Editing a nanobody against a Spirochaetes cytoplasmic protein

The target was a cytoplasmic protein from Spirochaetes bacterium DG_61, or possibly one domain of it.

Target sequence: MDFMWNLEKISVESYSGYKFHESPRAFTFGGKRYIVEEIIDRWYEGGLRSDAPIINYFRVLADDEREYLIRYDTYHDEWTMVIRRPRPGLKPD

Starting nanobody, numbered sequentially along the chain: QVQLVESGGGLVQPGRSLRLSCAASGYTGVIAFAAWYRQAPGKQRELVASINLLGTTDYADSVKGRFTISRDNGKNTVYLQMNSLKPEDTAVYYCNVNGNNYWGQGTQVTVSS

All structures and binding changes described here were predicted by computation, and none was observed in an experiment.

The design L53Y+N101R was disfavored by the calculation relative to the starting nanobody, which served as the parent. In the parent, L53 in CDR2 lay against target W5, Y57 and V82, and N101 in CDR3 hydrogen-bonded to target D41. The edited binder could not be placed reliably, so its contacts offered no explanation, and the parent was kept.

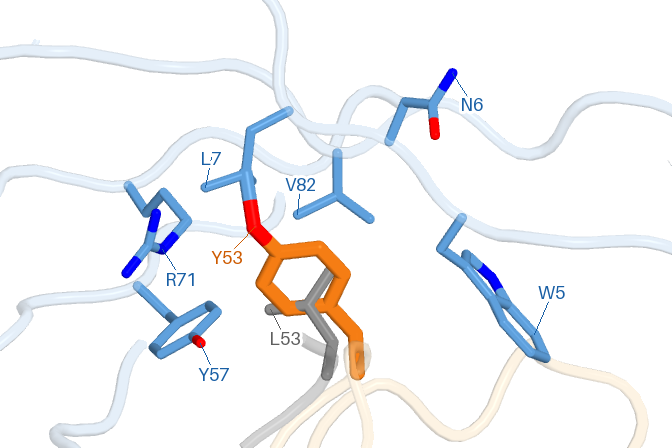
L53Y near target W5, L7, Y57 and V82, with the old side chain in gray, the new one in orange and the target's residues in blue. The close-ups each come from a single predicted structure, whose polar contacts are dashed; a bond that most other predictions lack is treated as absent in the text.

L53W+N101S, at the same positions, also came out behind in the prediction. The model again settled on no trustworthy binding arrangement. Tryptophan may have been too bulky for the leucine's site, or serine too short to reach target D41, but the effects could not be separated. Neither edit was kept.

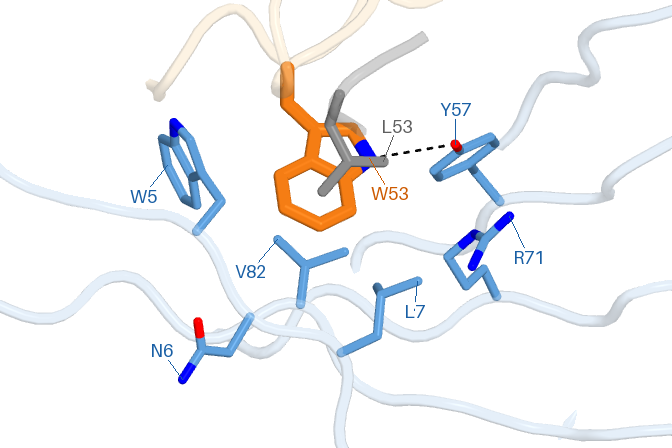
L53W with target W5, L7, Y57 and V82.

G99N+N100K was predicted to boost binding. Neither CDR3 position had held a consistent contact before. N99 now rested against target Y44 and hydrogen-bonded to its backbone, while K100 formed a salt bridge with target D41, hydrogen-bonded to the backbone of R42 and leaned on W43. The polar side chains seemed well suited to a strand offering both accessible backbone groups and a negative charge. Credit belonged to the pair, and this design became the parent.

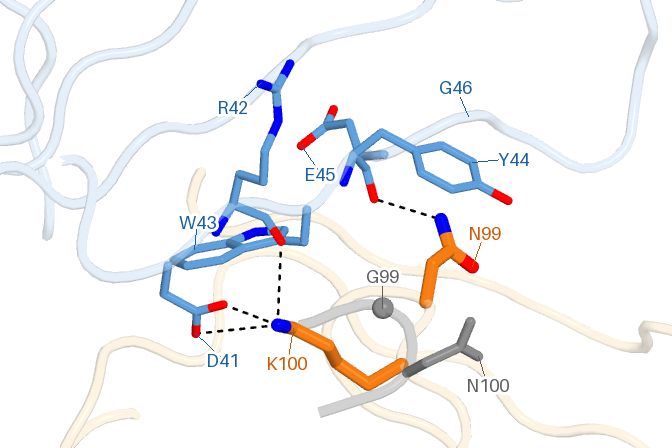
G99N+N100K beside the target stretch from D41 to G46.

T28S left predicted binding essentially unchanged. T28 in CDR1 had no lasting contact with the target, and serine only grazed target R59. Removing a methyl group from an unengaged side chain apparently mattered little, and threonine stayed.

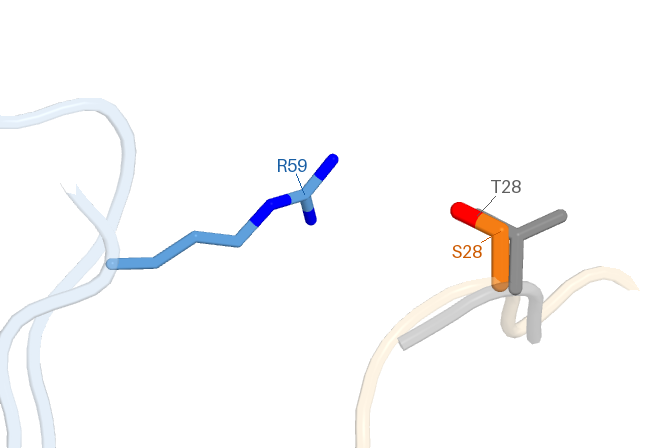
T28S with target R59.

For L54G, the predicted effect was negative. L54 in CDR2 had sat against target L7, a contact that glycine could not supply, and the neighboring binder L53 also lost touch with target Y57. The likely cost was the loss of hydrophobic surface, perhaps along with a more flexible loop. Leucine was retained.

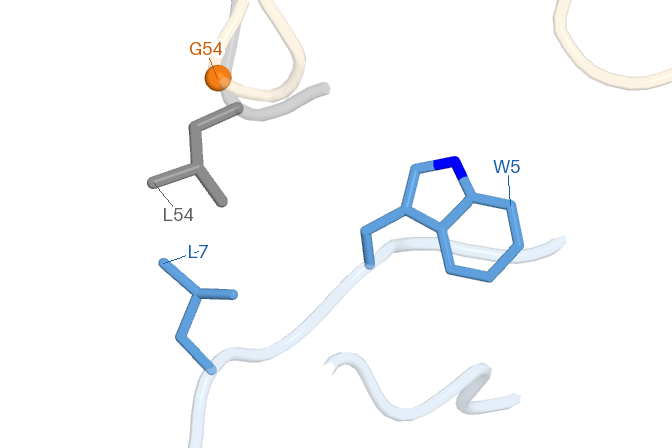
L54G with target W5 and L7.

F33T+N98E was predicted to diminish binding. In CDR1, T33 kept the contact F33 had made with target E45 and added hydrogen bonds to target W43 and E45. In CDR3, E98 touched and hydrogen-bonded to target W43, just as N98 had. Elsewhere, binder L53 came away from target Y57, and binder K100 from target W43. The added bonds may not have repaid the loss of an aromatic ring or the addition of negative charge near an acidic strand. The pair was dropped.

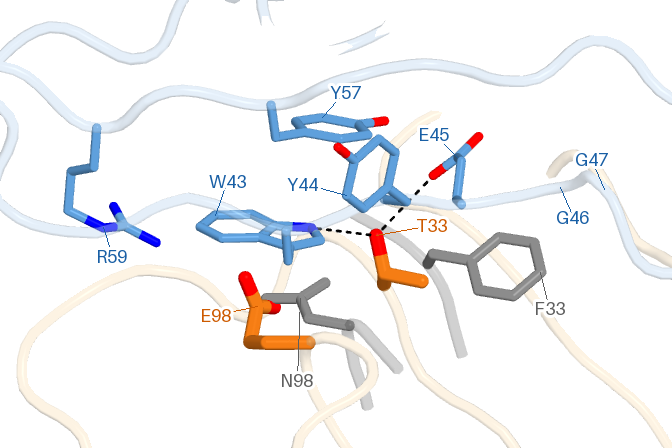
F33T+N98E with target W43, Y44, E45, Y57 and R59.

D58Y came out level with the parent in the prediction. D58 in CDR2 had only brushed target R49, whereas tyrosine lay against it. Binder F33 gained a contact with target L48, but binder N52 no longer sat snugly against target E45. These small shifts may have canceled out, and aspartate remained.

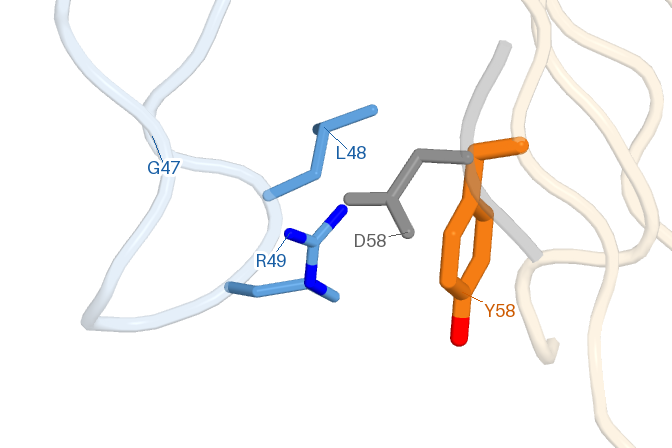
D58Y with target G47, L48 and R49.

L53E+D58W was strongly disfavored by the calculation. No dependable complex emerged, so the new contacts were unknown. Placing a charge where L53 had met target W5, Y57 and V82 was a plausible cause, since burying a carboxylate among such groups is costly. Tryptophan near target R49 could also have contributed, and both edits were discarded.

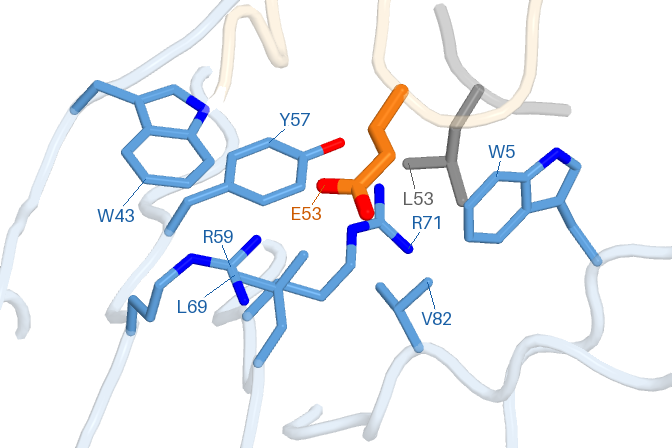
L53E with target W5, Y57, R59, L69 and V82.

G29S came out far ahead in the prediction. G29 in CDR1 had made only a glancing contact with target R59. Serine hydrogen-bonded to target D41 and R59 and nestled against W43. Its binder neighbors joined in, Y27 bonding to target D41 and T28 to target R59, while binder F33 reached target L48. A small hydroxyl, able to both donate and accept hydrogen bonds, appeared to organize the loop around these opposite charges. The gain came despite binder L53 leaving target Y57 and binder K100 leaving target W43. This design became the parent.

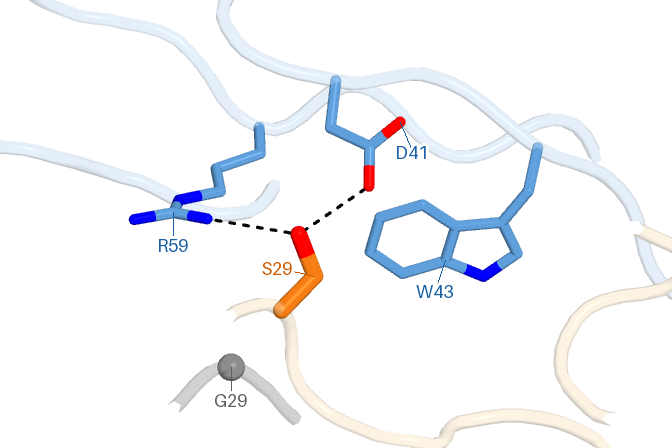
G29S with target D41, W43 and R59.

The predicted effect of S29Y was strongly negative. Tyrosine lay against target R59 but lost the serine's hydrogen bonds and its contact with target W43. The bonds from binder Y27 and T28 disappeared too, although binder K100 returned to target W43. The ring probably held its hydroxyl too far out and crowded the loop, so serine stayed.

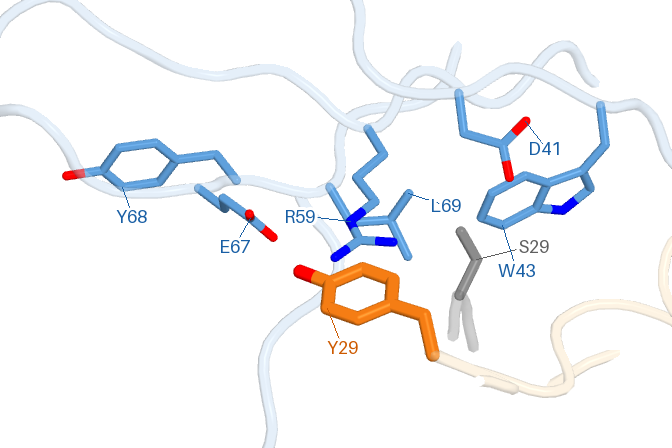
S29Y with target D41, W43, R59 and L69.

N99I was predicted to diminish binding sharply. In this parent, N99 hydrogen-bonded to the backbone of target Y44 and G46. Isoleucine touched target Y44 and E45, but its side chain could form no such bonds. Binder Y27 also lost its bond to target D41, while binder K100 regained target W43. Nonpolar contact seemed a poor substitute for an amide paired with backbone, and N99 was retained.

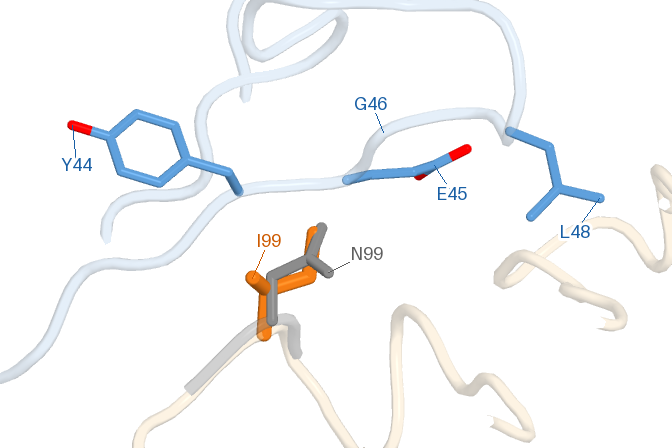
N99I with target Y44, E45, G46 and L48.

T28W+L53W fell far behind the parent in the prediction. W28 gave up the threonine's hydrogen bond to target R59 and found no stable partner. W53 kept the leucine's contacts with target W5 and V82, added L7 and hydrogen-bonded to Y57. The binder shifted, bringing its I31 against target W5, but its Y27 and S29 lost their bonds to target D41, and S29 left target W43. Either bulky ring might have pulled CDR1 out of place, and neither was kept.

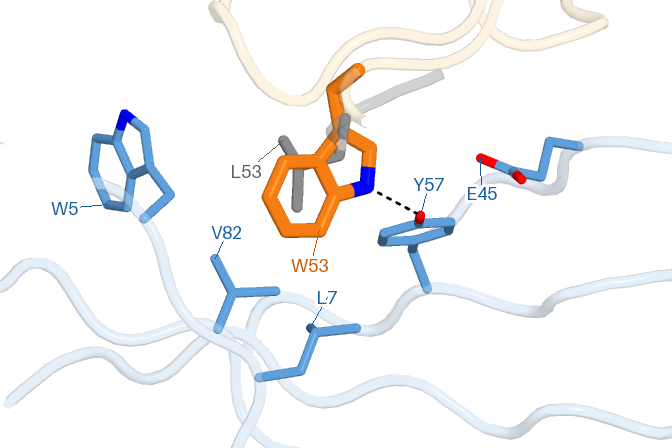
L53W with target W5, L7, E45, Y57 and V82.

The calculation strongly disfavored V30G. V30 in CDR1 had rested on target W5 and L69, while glycine held no contact. Binder Y27 and T28 lost their hydrogen bonds, and binder A32 slipped off target Y57. New contacts from binder T28 to target D41 and from binder L54 to target W5 did not compensate. Valine appeared to be a hydrophobic anchor for the polar part of the loop, and it stayed.

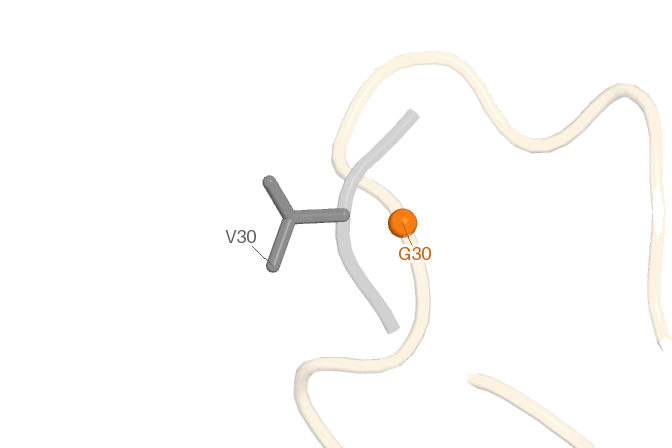
V30G, with the old binder laid onto the new pose and no target residue close enough to be drawn.

For N52Y+N99I, the predicted effect was large and negative. Y52 in CDR2 still touched target E45 but lacked the asparagine's hydrogen bond to it. I99 again traded bonds to the backbone of target Y44 and G46 for contact with Y44 and E45, and binder K100 again picked up target W43. Because N99I alone had carried a large predicted penalty, the share due to N52Y was unclear. Both asparagines were kept.

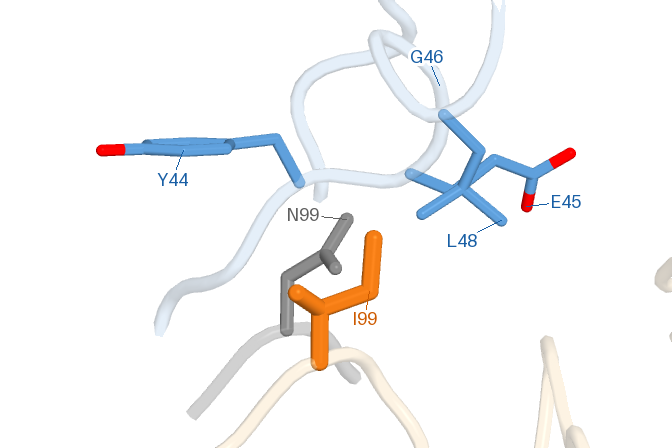
N99I with target Y44, E45, G46 and L48.

S29G+L54F was predicted to diminish binding greatly. Restoring glycine removed the serine's contacts with target D41, W43 and R59, and the hydrogen bonds from binder Y27 and T28 went as well. Binder N99 lost its bond to the backbone of target G46. F54 kept the leucine's contact with target L7 and added W5. The reversal at position 29 probably explained much of the result, leaving the value of phenylalanine unresolved. The parent stood.

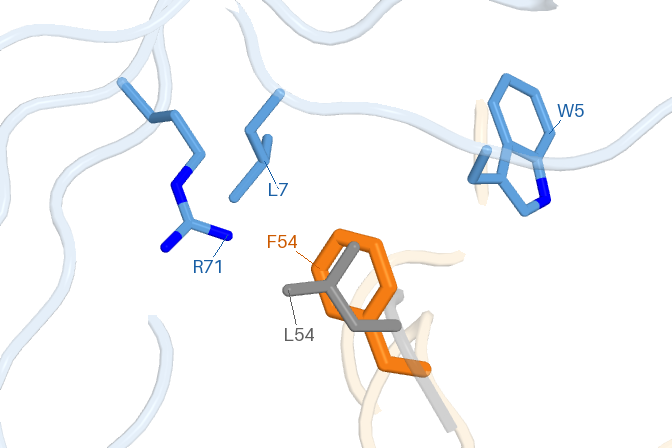
L54F with target W5, L7 and R71.

A32Y+L54W came out far behind in the prediction. Y32 in CDR1 kept the alanine's contacts with target W43 and Y57, reached L69 and hydrogen-bonded to R59. W54 extended from target L7 to W5, R71 and V82, and bonded to the backbone of W5. The binder settled differently, with its framework L47 now touching target G47, but its Y27 and S29 lost their bonds to target D41, and its T28 let go of target R59. The larger rings seemed to gain local contact at the expense of the CDR1 network, and the pair was not adopted.

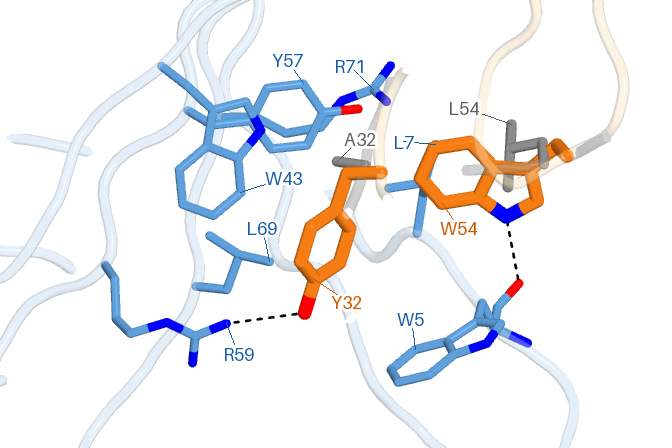
A32Y+L54W with target W5, L7, W43, Y57, R59, L69 and R71.

The best design overall was G29S+G99N+N100K. It came out far ahead of the starting nanobody in the prediction, and its interface was modelled with confidence.

Final sequence: QVQLVESGGGLVQPGRSLRLSCAASGYTSVIAFAAWYRQAPGKQRELVASINLLGTTDYADSVKGRFTISRDNGKNTVYLQMNSLKPEDTAVYYCNVNNKNYWGQGTQVTVSS

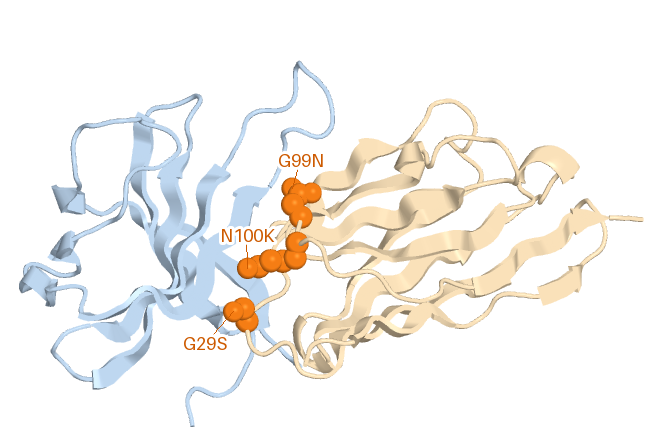
The whole final complex, with the target in pale blue, the binder in pale orange and the side chains that differ from the start as orange spheres.

Against this target, the predictions favored a binder with well-placed polar groups around the target's D41 to G46 stretch and R59. In CDR1, that meant a small hydroxyl at position 29, which outperformed both glycine and tyrosine and came with supporting hydrogen bonds from Y27 and T28. In CDR3, it meant an amide at 99 for the target backbone, together with a positive charge at 100 for target D41. Binder N98 and N52 added hydrogen bonds to target W43 and E45, respectively.

On the target's hydrophobic patch, the predictions favored keeping aliphatic side chains: binder V30 against target W5 and L69, L53 against W5 and V82, and L54 against L7. Binder A32 remained small beside target W43 and Y57, F33 covered target E45 and L48, and framework L47 and N73 met target L48 and F3/W5, respectively. Binder D58 ended in a salt bridge with target R49, although tyrosine had been tolerated there in an earlier parent.

The calculations argued against glycine at binder positions 30 or 54, a nonpolar replacement at 99 and a large ring at 29. Designs with bulky aromatics at 28, 32, 52, 53 or 54, or a negative charge at 53 or 98, were also disfavored, though these edits were only tried in combination. Extra local contact was not predicted to pay when it came with the loss of CDR1's hydrogen bonds to target D41 and R59.